Student: Which surface of ThiS adenylyltransferase does this minibinder cover?

The target sequence: MREEDVIHQNRFIRQQGLVPHEPLSQLTVTVIGVGAIGRQVALQLAAMGARRLQLIDFDEVDLSNVTTQGYRHRDIGRSKVDVMQEAIRDLDAEIEVVNINDRYRFRMEIGDAVFCCVDSISDRSAIWRTVKDRCQFWADGRMLGETLRVLTATDAVSREHYSSTLFPQQEAQAGSCTSRSTIYAASIAAGLMLHQFTRWLRGIEVDHDVLLNLMAGEYVTDLEQRKEFDADRHHS

The starting design: MSEETFREAVEQLKIAAAWLTDKFSGSVILYLKGMISEEKLRRAAEQYEEHSERVVEKYEEFAEQYLRDKERRGE

This is the structural model for those sequences.
Amino acid sequence: MREEDVIHQNRFIRQQGLVPHEPLSQLTVTVIGVGAIGRQVALQLAAMGARRLQLIDFDEVDLSNVTTQGYRHRDIGRSKVDVMQEAIRDLDAEIEVVNINDRYRFRMEIGDAVFCCVDSISDRSAIWRTVKDRCQFWADGRMLGETLRVLTATDAVSREHYSSTLFPQQEAQAGSCTSRSTIYAASIAAGLMLHQFTRWLRGIEVDHDVLLNLMAGEYVTDLEQRKEFDADRHHS
Amino acid sequence: MSEETFREAVEQLKIAAAWLTDKFSGSVILYLKGMISEEKLRRAAEQYEEHSERVVEKYEEFAEQYLRDKERRGE
Repeated sequence: MREEDVIHQNRFIRQQGLVPHEPLSQLTVTVIGVGAIGRQVALQLAAMGARRLQLIDFDEVDLSNVTTQGYRHRDIGRSKVDVMQEAIRDLDAEIEVVNINDRYRFRMEIGDAVFCCVDSISDRSAIWRTVKDRCQFWADGRMLGETLRVLTATDAVSREHYSSTLFPQQEAQAGSCTSRSTIYAASIAAGLMLHQFTRWLRGIEVDHDVLLNLMAGEYVTDLEQRKEFDADRHHS
Repeated sequence: MSEETFREAVEQLKIAAAWLTDKFSGSVILYLKGMISEEKLRRAAEQYEEHSERVVEKYEEFAEQYLRDKERRGE
């Protein structure tokens, strides 16, 4: 086999060292919600080399989703999960995609990694209650306008922290900002979620509560508690 | 900066402040449950203070810009 033929067959060459292909290919990954954030997550997972995707969403594409989520005008009226399956298979026909055109239900099989991209605290709480002990990696993407929060749960401490973020008061305090959505903010949130996922796949420390306020340019990650951070701290 | 842009900037900074506070509250809860050390709690408090100060600075920057623009428009 010529070296050129091998290179043309390996679509993952440019992400080598950053996205570990073998661990990713062994997982089933569930994406709950394929709206603004979830559509980007699902497409990027497919591009990165996920081999088994489960998509859960009961919505159909509407006109506003063209602008905010990148669905096509010709997709209007179609099931979001069906449109997503089509897009993923256009990218790589060998990816196994399981569409569930329904809301999440506790009896459903779920993957080892779960991306929660629903838009209410009550939905997140209901799903989390049944999923928290059944997956190894959980990520939750939140977006209110241009303010983004990415929460991941991978161990006992991060699971407890994530649970502390599931109070309905947070929705009430934030008001009606859930109607504000931009494709660029959603794309950034998805990228942040996948960044934590790739850290988890590589076995390096995951940031479990990431805030990014685009308007202020404020990026806040997990507290660095390593001696290296403390030793390198400079007084201002 | 228009009034609409200023209102949105204030709303975004309000959200940022709320989520900074919630993040720190999560650390307090973990500490009280014995799941993180006192050292980690102190570091969380420092992070909260530092980023909260930067949010306040952005409020001030946007307010100053808005008031200058309003004055230029004769409002």

Tutor: Its two helices lie across the target's strands and the neighboring loops and helices. The binder's Trp19 sits among the target's Leu144, Thr147, Arg149 and Leu211. Throughout, residues numbered up to 75 are the binder's, and higher ones the target's. The structures and binding outcomes are predictions, with no measured affinities behind them.

Student: With the start as our working design, what does K23I/F62Y/R73E do?

Tutor: It makes a far poorer predicted binder. Lys23 normally hydrogen-bonds to the target's Asp209 backbone and pairs with Asp222, Phe62 touches Met215, and Arg73 has no lasting partner. The variant cannot be placed reliably, so its contacts offer no explanation.

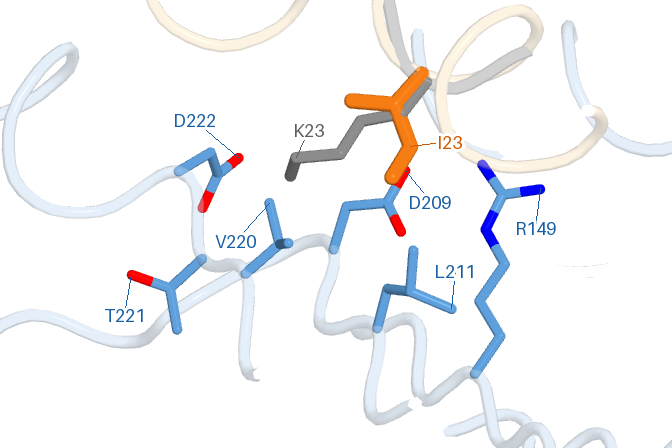
K23I near target Asp209 and Asp222, with the old side chain gray, the new one orange and target residues blue. Dashes in these pictures mark polar contacts in a single prediction; the description keeps to bonds found in a majority of the models.

Student: And E11F/G26Y?

Tutor: It is less likely to bind, by the model. Position 11 trades the target's Cys177 for Arg180. Tyr26 presses against His161 and Ser164, which glycine only grazes, while Leu30 loses Val157 and Lys33 stops packing against Glu160. The ring may prop up that end of the first helix.

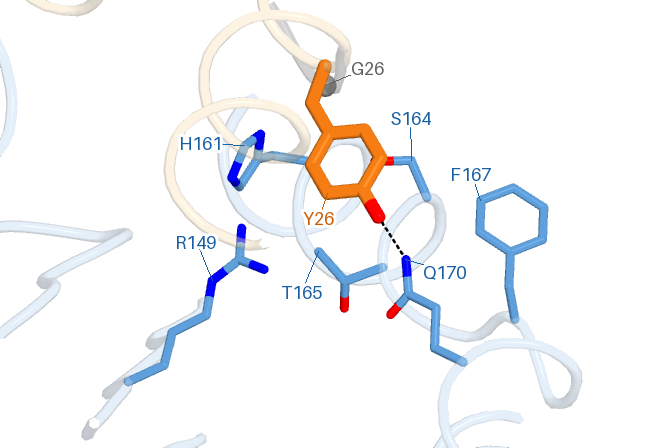
G26Y beside target His161, Ser164 and Thr165.

Student: What about E39R/R43W/H51N, on the second helix?

Tutor: A poorer predicted binder. Arg39 swaps repulsion near the target's Asp230 for a salt bridge with Glu224, and Trp43 exchanges its predecessor's Asp230 bridge for packing around Leu223. However, hydrogen bonds from position 51 to Glu218 and from Gln12 to Thr147 are lost, perhaps outweighing those gains.

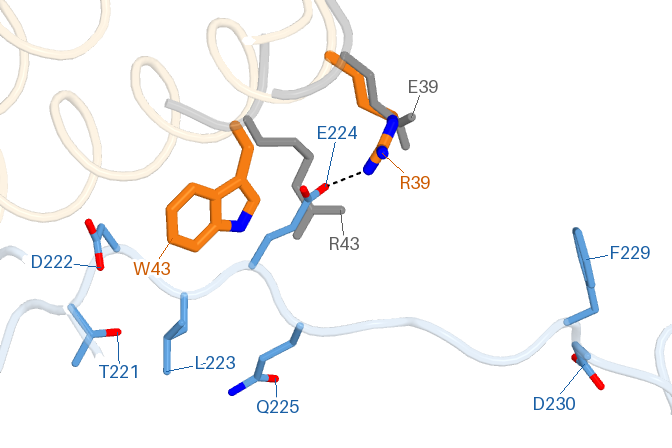
R43W and E39R with target Leu223, Glu224 and Asp230.

Student: How does G26Y/A44Y fare?

Tutor: The model finds it less likely to bind. Tyr44 adds a hydrogen bond to the target's Asp222, but Tyr26 again meets His161 and Ser164, and the same Leu30 and Lys33 packing disappears. The repetition suggests crowding at position 26.

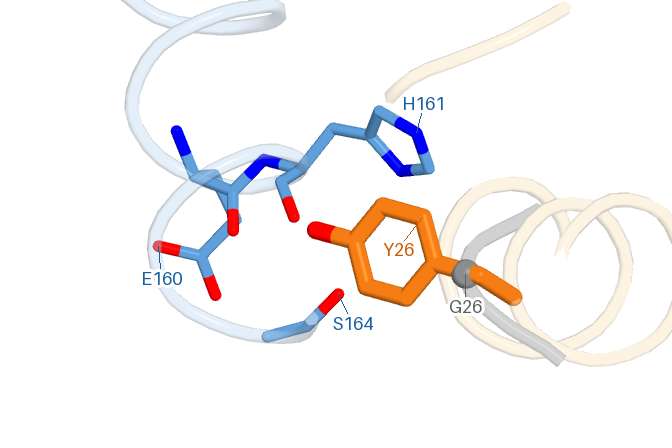
G26Y with target Glu160, His161 and Ser164.

Student: What happens with D22T/K23T?

Tutor: It is a far poorer predicted binder, with no dependable placement. Asp22 and Lys23 ordinarily form salt bridges with the target's Arg149 and Asp222. Threonines are uncharged and branch near the backbone, so an adjacent pair could both remove those bridges and unsettle the helix.

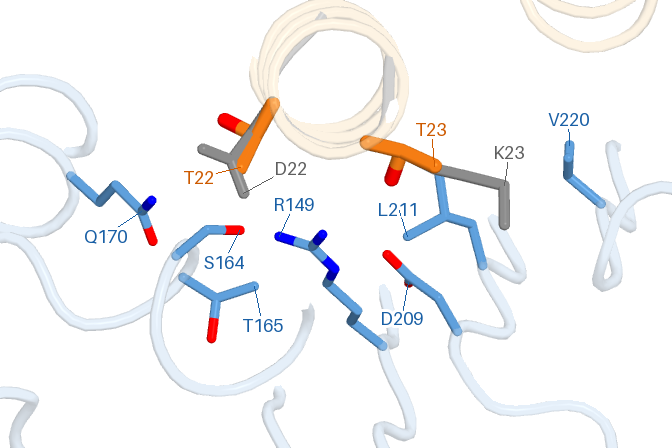
K23T and D22T laid onto the earlier design's pose, near target Arg149 and Asp209.

Student: And W19T/K23Y?

Tutor: This variant is a poorer predicted binder. Tyr23 hydrogen-bonds to the target's backbone at Thr221 and Asp222, but Thr19 retains only Thr147 and Leu211 from tryptophan's broad footprint. Gln12 also loses bonds to Thr147. The small replacement probably leaves the strands poorly covered.

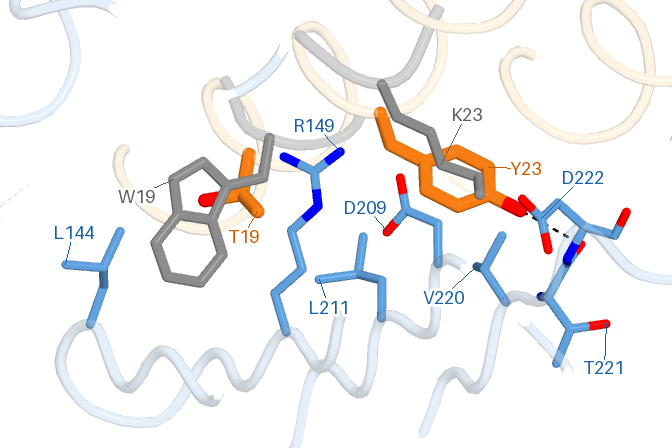
K23Y and W19T with target Leu144, Leu211 and Asp222.

Student: What of I15F/W19F/A44V?

Tutor: By the model, it is less likely to bind. Phe15 extends to the target's Cys177 and Thr178, while Val44, like alanine, finds no regular partner. Phe19 loses Arg142 and Leu148, suggesting that a smaller ring cannot match tryptophan, though that replacement isn't isolated.

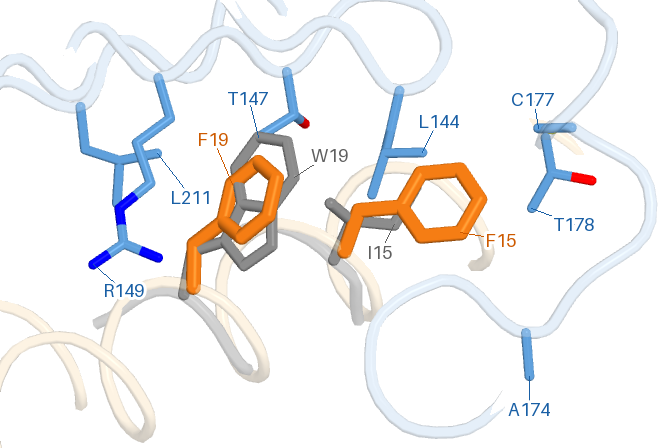
W19F and I15F among target Leu144, Thr147 and Cys177.

Student: What does S25N/Q47N give?

Tutor: A better predicted binder, which becomes the working design. Asn25 now brushes the target's Phe167. The shorter Asn47 only skims Val220 and Thr221, where glutamine packs and hydrogen-bonds, and Leu20 gains Val220. These modest shifts don't clearly explain the improvement.

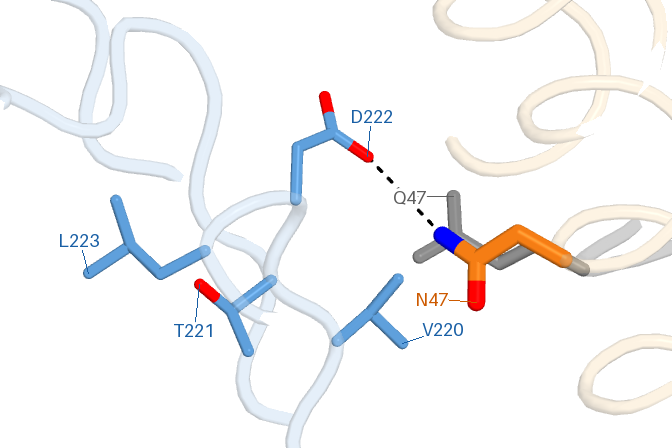
Q47N beside target Val220, Thr221 and Asp222.

Student: How about L20E/L30K/N47T?

Tutor: It is far less likely to bind, by the model, and its position is uncertain. Two leucines give way to charges: Leu20 against the target's Leu211 and Val220, and Leu30 against Val157. Burying charge on such greasy surfaces is plausibly costlier than altering the lightly engaged Asn47.

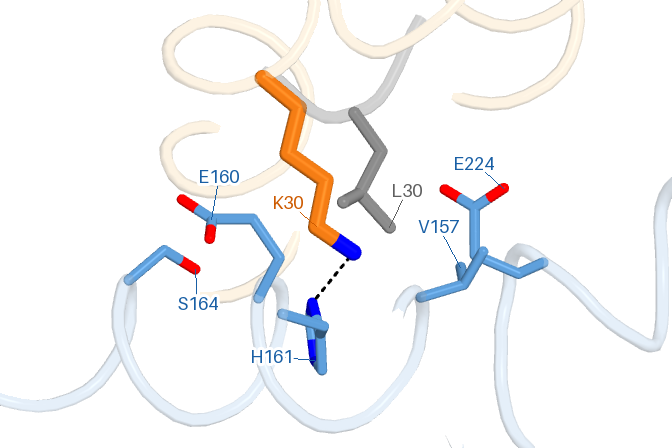
L30K near target Val157, Glu160 and His161.

Student: And E8G/R43H/H51N?

Tutor: That is a poorer predicted binder. Gly8 forfeits the salt bridge to the target's Arg180, His43 scarcely reaches arginine's partner Gln225, and Asn51 keeps Val220 but loses Glu218. Any of these could contribute, as could glycine's flexibility within a helix.

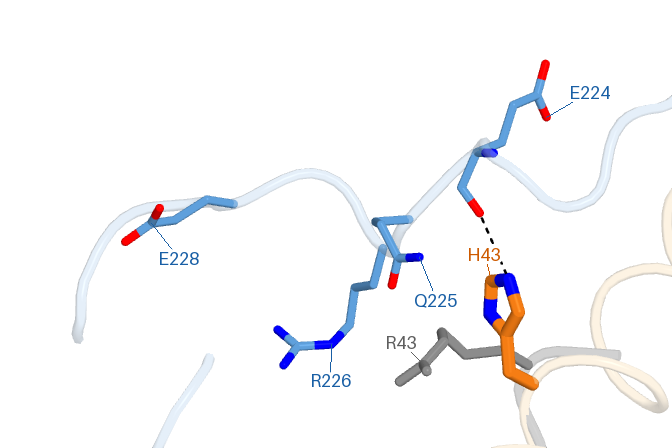
R43H near target Glu224 and Gln225.

Student: What comes of R7E/A16L?

Tutor: It is more likely to bind, by the model, and both replacements join the working design. Ala16 touches only the target's Asn213, whereas leucine also reaches Leu211 and Glu218, and Gln12 gains a backbone hydrogen bond to Asn213. Fuller packing is a likely reason. Position 7 stays out of contact, though its charge reversal could matter.

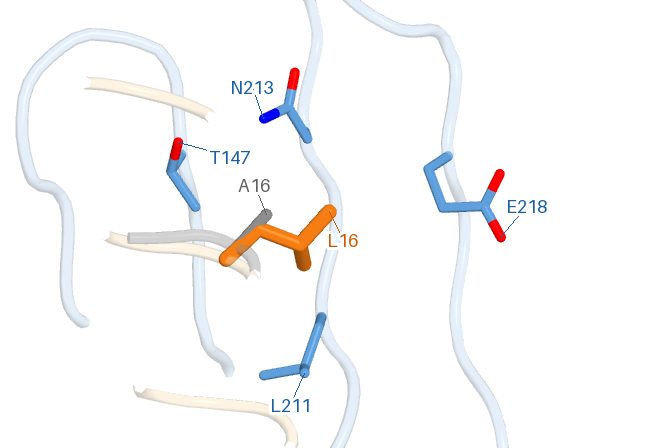
A16L among target Leu211, Asn213 and Glu218.

Student: Then L16F/K23L?

Tutor: It is about equally likely to bind, by the model, so the working design stays. Phe16 spreads farther, to the target's Thr147 and Val220, while Leu23 keeps only packing against Asp209, without lysine's polar bonds. Gains and losses may cancel.

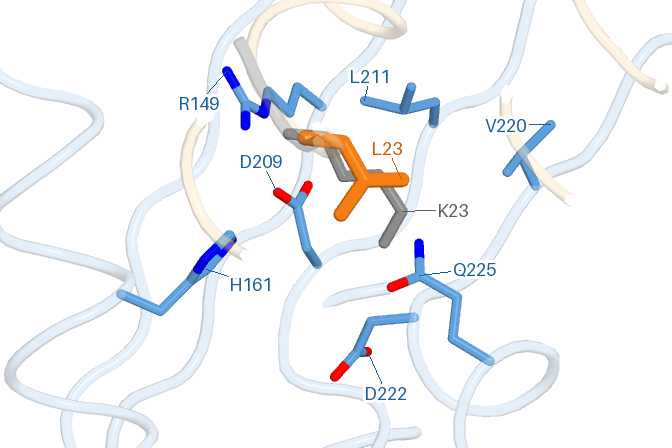
K23L with target Asp209, Val220 and Asp222.

Student: What about I15M/G26Y?

Tutor: A far poorer predicted binder. Met15 holds the target's Leu144 and Thr147 but loses Cys177. Tyr26 hydrogen-bonds to the Ser164 backbone, yet Leu30, Lys33 and Met35 all lose packing on that target helix. Crowding fits again, although methionine's share is unknown.

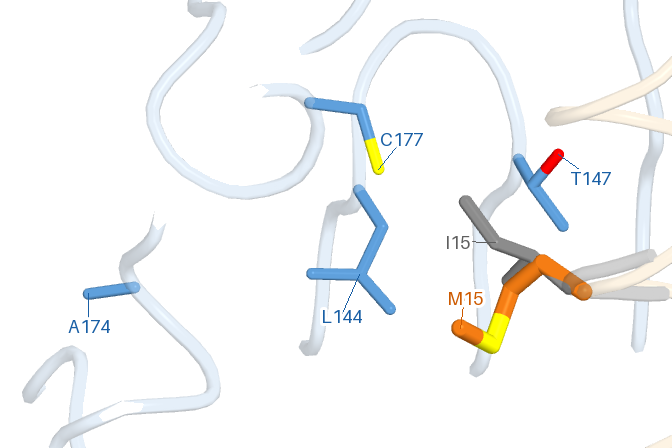
I15M beside target Leu144, Thr147 and Cys177.

Student: How does E8L/D22S compare?

Tutor: It is a comparable predicted binder and isn't carried forward. Salt bridges to the target's Arg180 and Arg149 go, and Leu8 makes only glancing contact. Ser22 hydrogen-bonds to Arg149, however, and Glu11 picks up Gly175 and Ser176, possibly compensating.

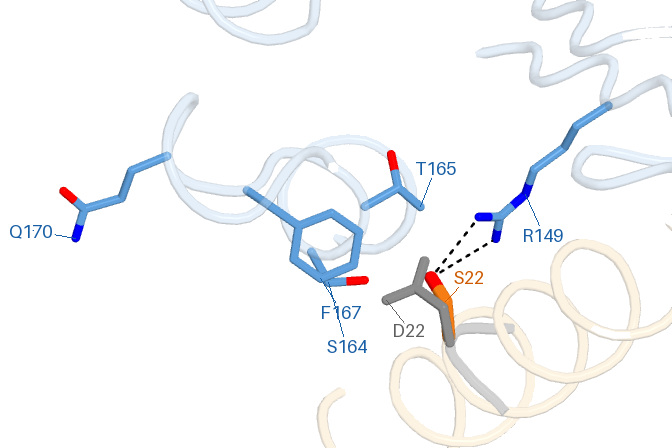
D22S near target Arg149 and Gln170.

Student: And L16Q/K23M/Y59F?

Tutor: This is a better predicted binder and the new working design. Gln16 preserves leucine's packing against the target's Leu211 and Glu218 while its amide hydrogen-bonds to Asn213. Met23 lacks lysine's polar bonds but still lies along Asp209, Val220 and Asp222. Lys40 and Ala44 gain Glu224, and position 59 remains off the interface. Glutamine seems suited to its partly polar site, but no replacement can take sole credit.

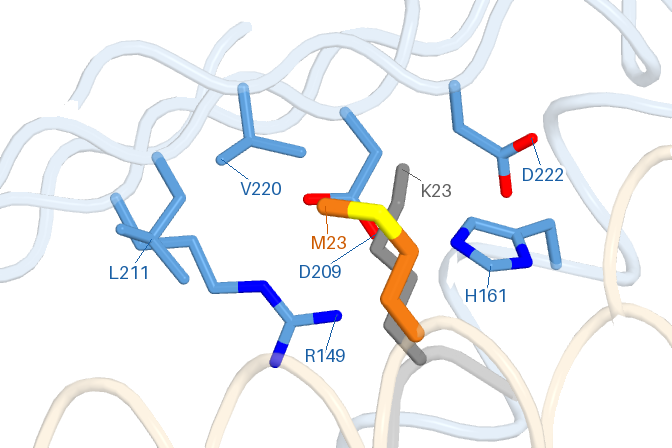
K23M with target Asp209, Val220 and Asp222.

Student: What does L20Y/M35H do?

Tutor: The model makes it far less likely to bind. Tyr20 touches the same target residues as leucine, though neighboring Met23 loses Val220. In the binder's loop, His35 keeps Glu160 but abandons Ala156 and Val157. Lost nonpolar packing there, or extra bulk at 20, may be responsible.

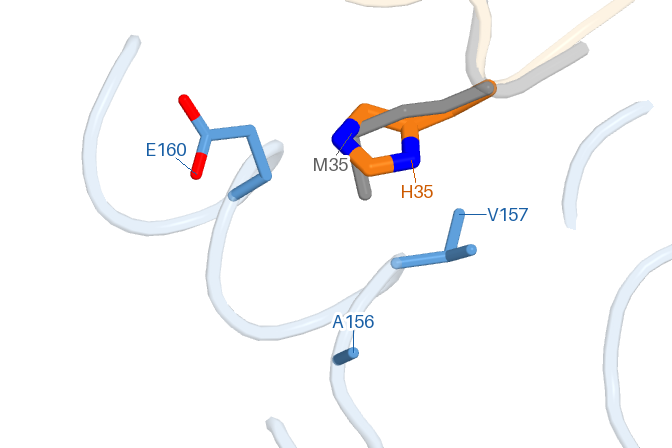
M35H beside target Ala156, Val157 and Glu160.

Student: And N25F/L30F?

Tutor: It is a far poorer predicted binder. Phe25 loses asparagine's light touch on the target's Phe167. Phe30 contacts His161 instead of Val157, and Lys33 no longer packs against Glu160. The rigid ring probably fits this helix less well than leucine.

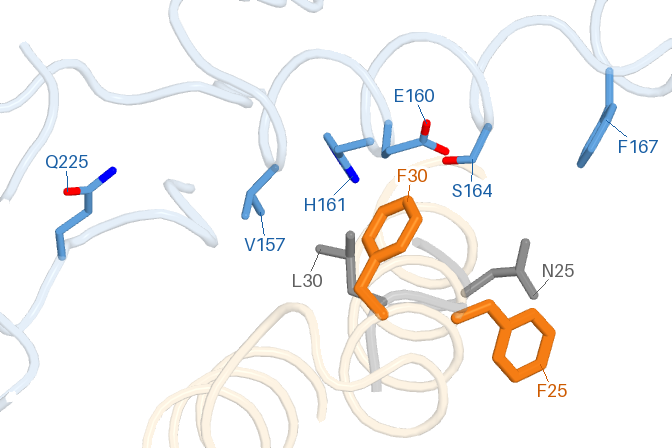
L30F and N25F with target Val157, His161 and Phe167.

Student: Which design comes out best overall?

Tutor: The one carrying R7E/A16Q/K23M/S25N/Q47N/Y59F, a far better predicted binder than the start, with a confidently modelled interface.

Its sequence: MSEETFEEAVEQLKIQAAWLTDMFNGSVILYLKGMISEEKLRRAAENYEEHSERVVEKFEEFAEQYLRDKERRGE

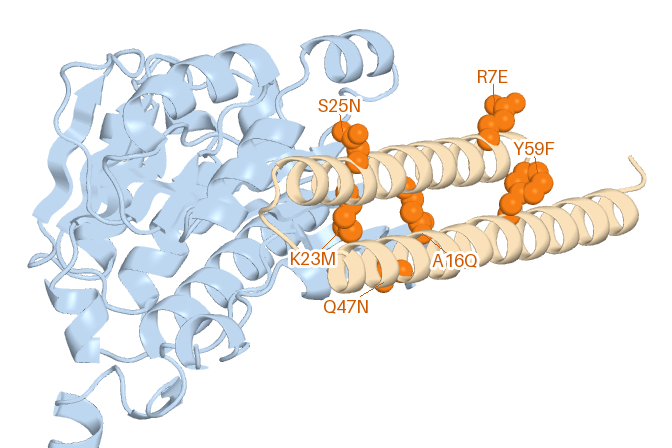
The whole final complex, target pale blue and binder pale orange, with side chains that differ from the start as orange spheres.

Student: So what does this target want from a binder?

Tutor: Since replacements come in groups, each preference is an inference. Over the target's strands, the predictions favor a large aromatic at Trp19, flanked by aliphatic Ile15 and Leu20, covering Leu144, Thr147, Leu211 and Val220. Gln12 supplies hydrogen bonds to Glu146 and Thr147. Position 16 does well with enough length to reach Leu211 and Glu218, plus an amide for Asn213, and position 23 with a long, flexible methionine or lysine.

Against the target helix bearing Val157 and Glu160, they favor Leu30, Lys33 and Met35, with glycine leaving room at 26. The binder's second helix contributes Asn47 at the Thr221 backbone, His51 on Val220 and Phe62 on Met215. The salt bridges from Glu8 and Asp22 appear replaceable.

The predictions argue against shrinking Trp19, putting tyrosine at 26, placing charges or aromatic rings at 20 and 30, or using threonine or isoleucine at 23. An added contact seems of little use when it displaces the packing around it.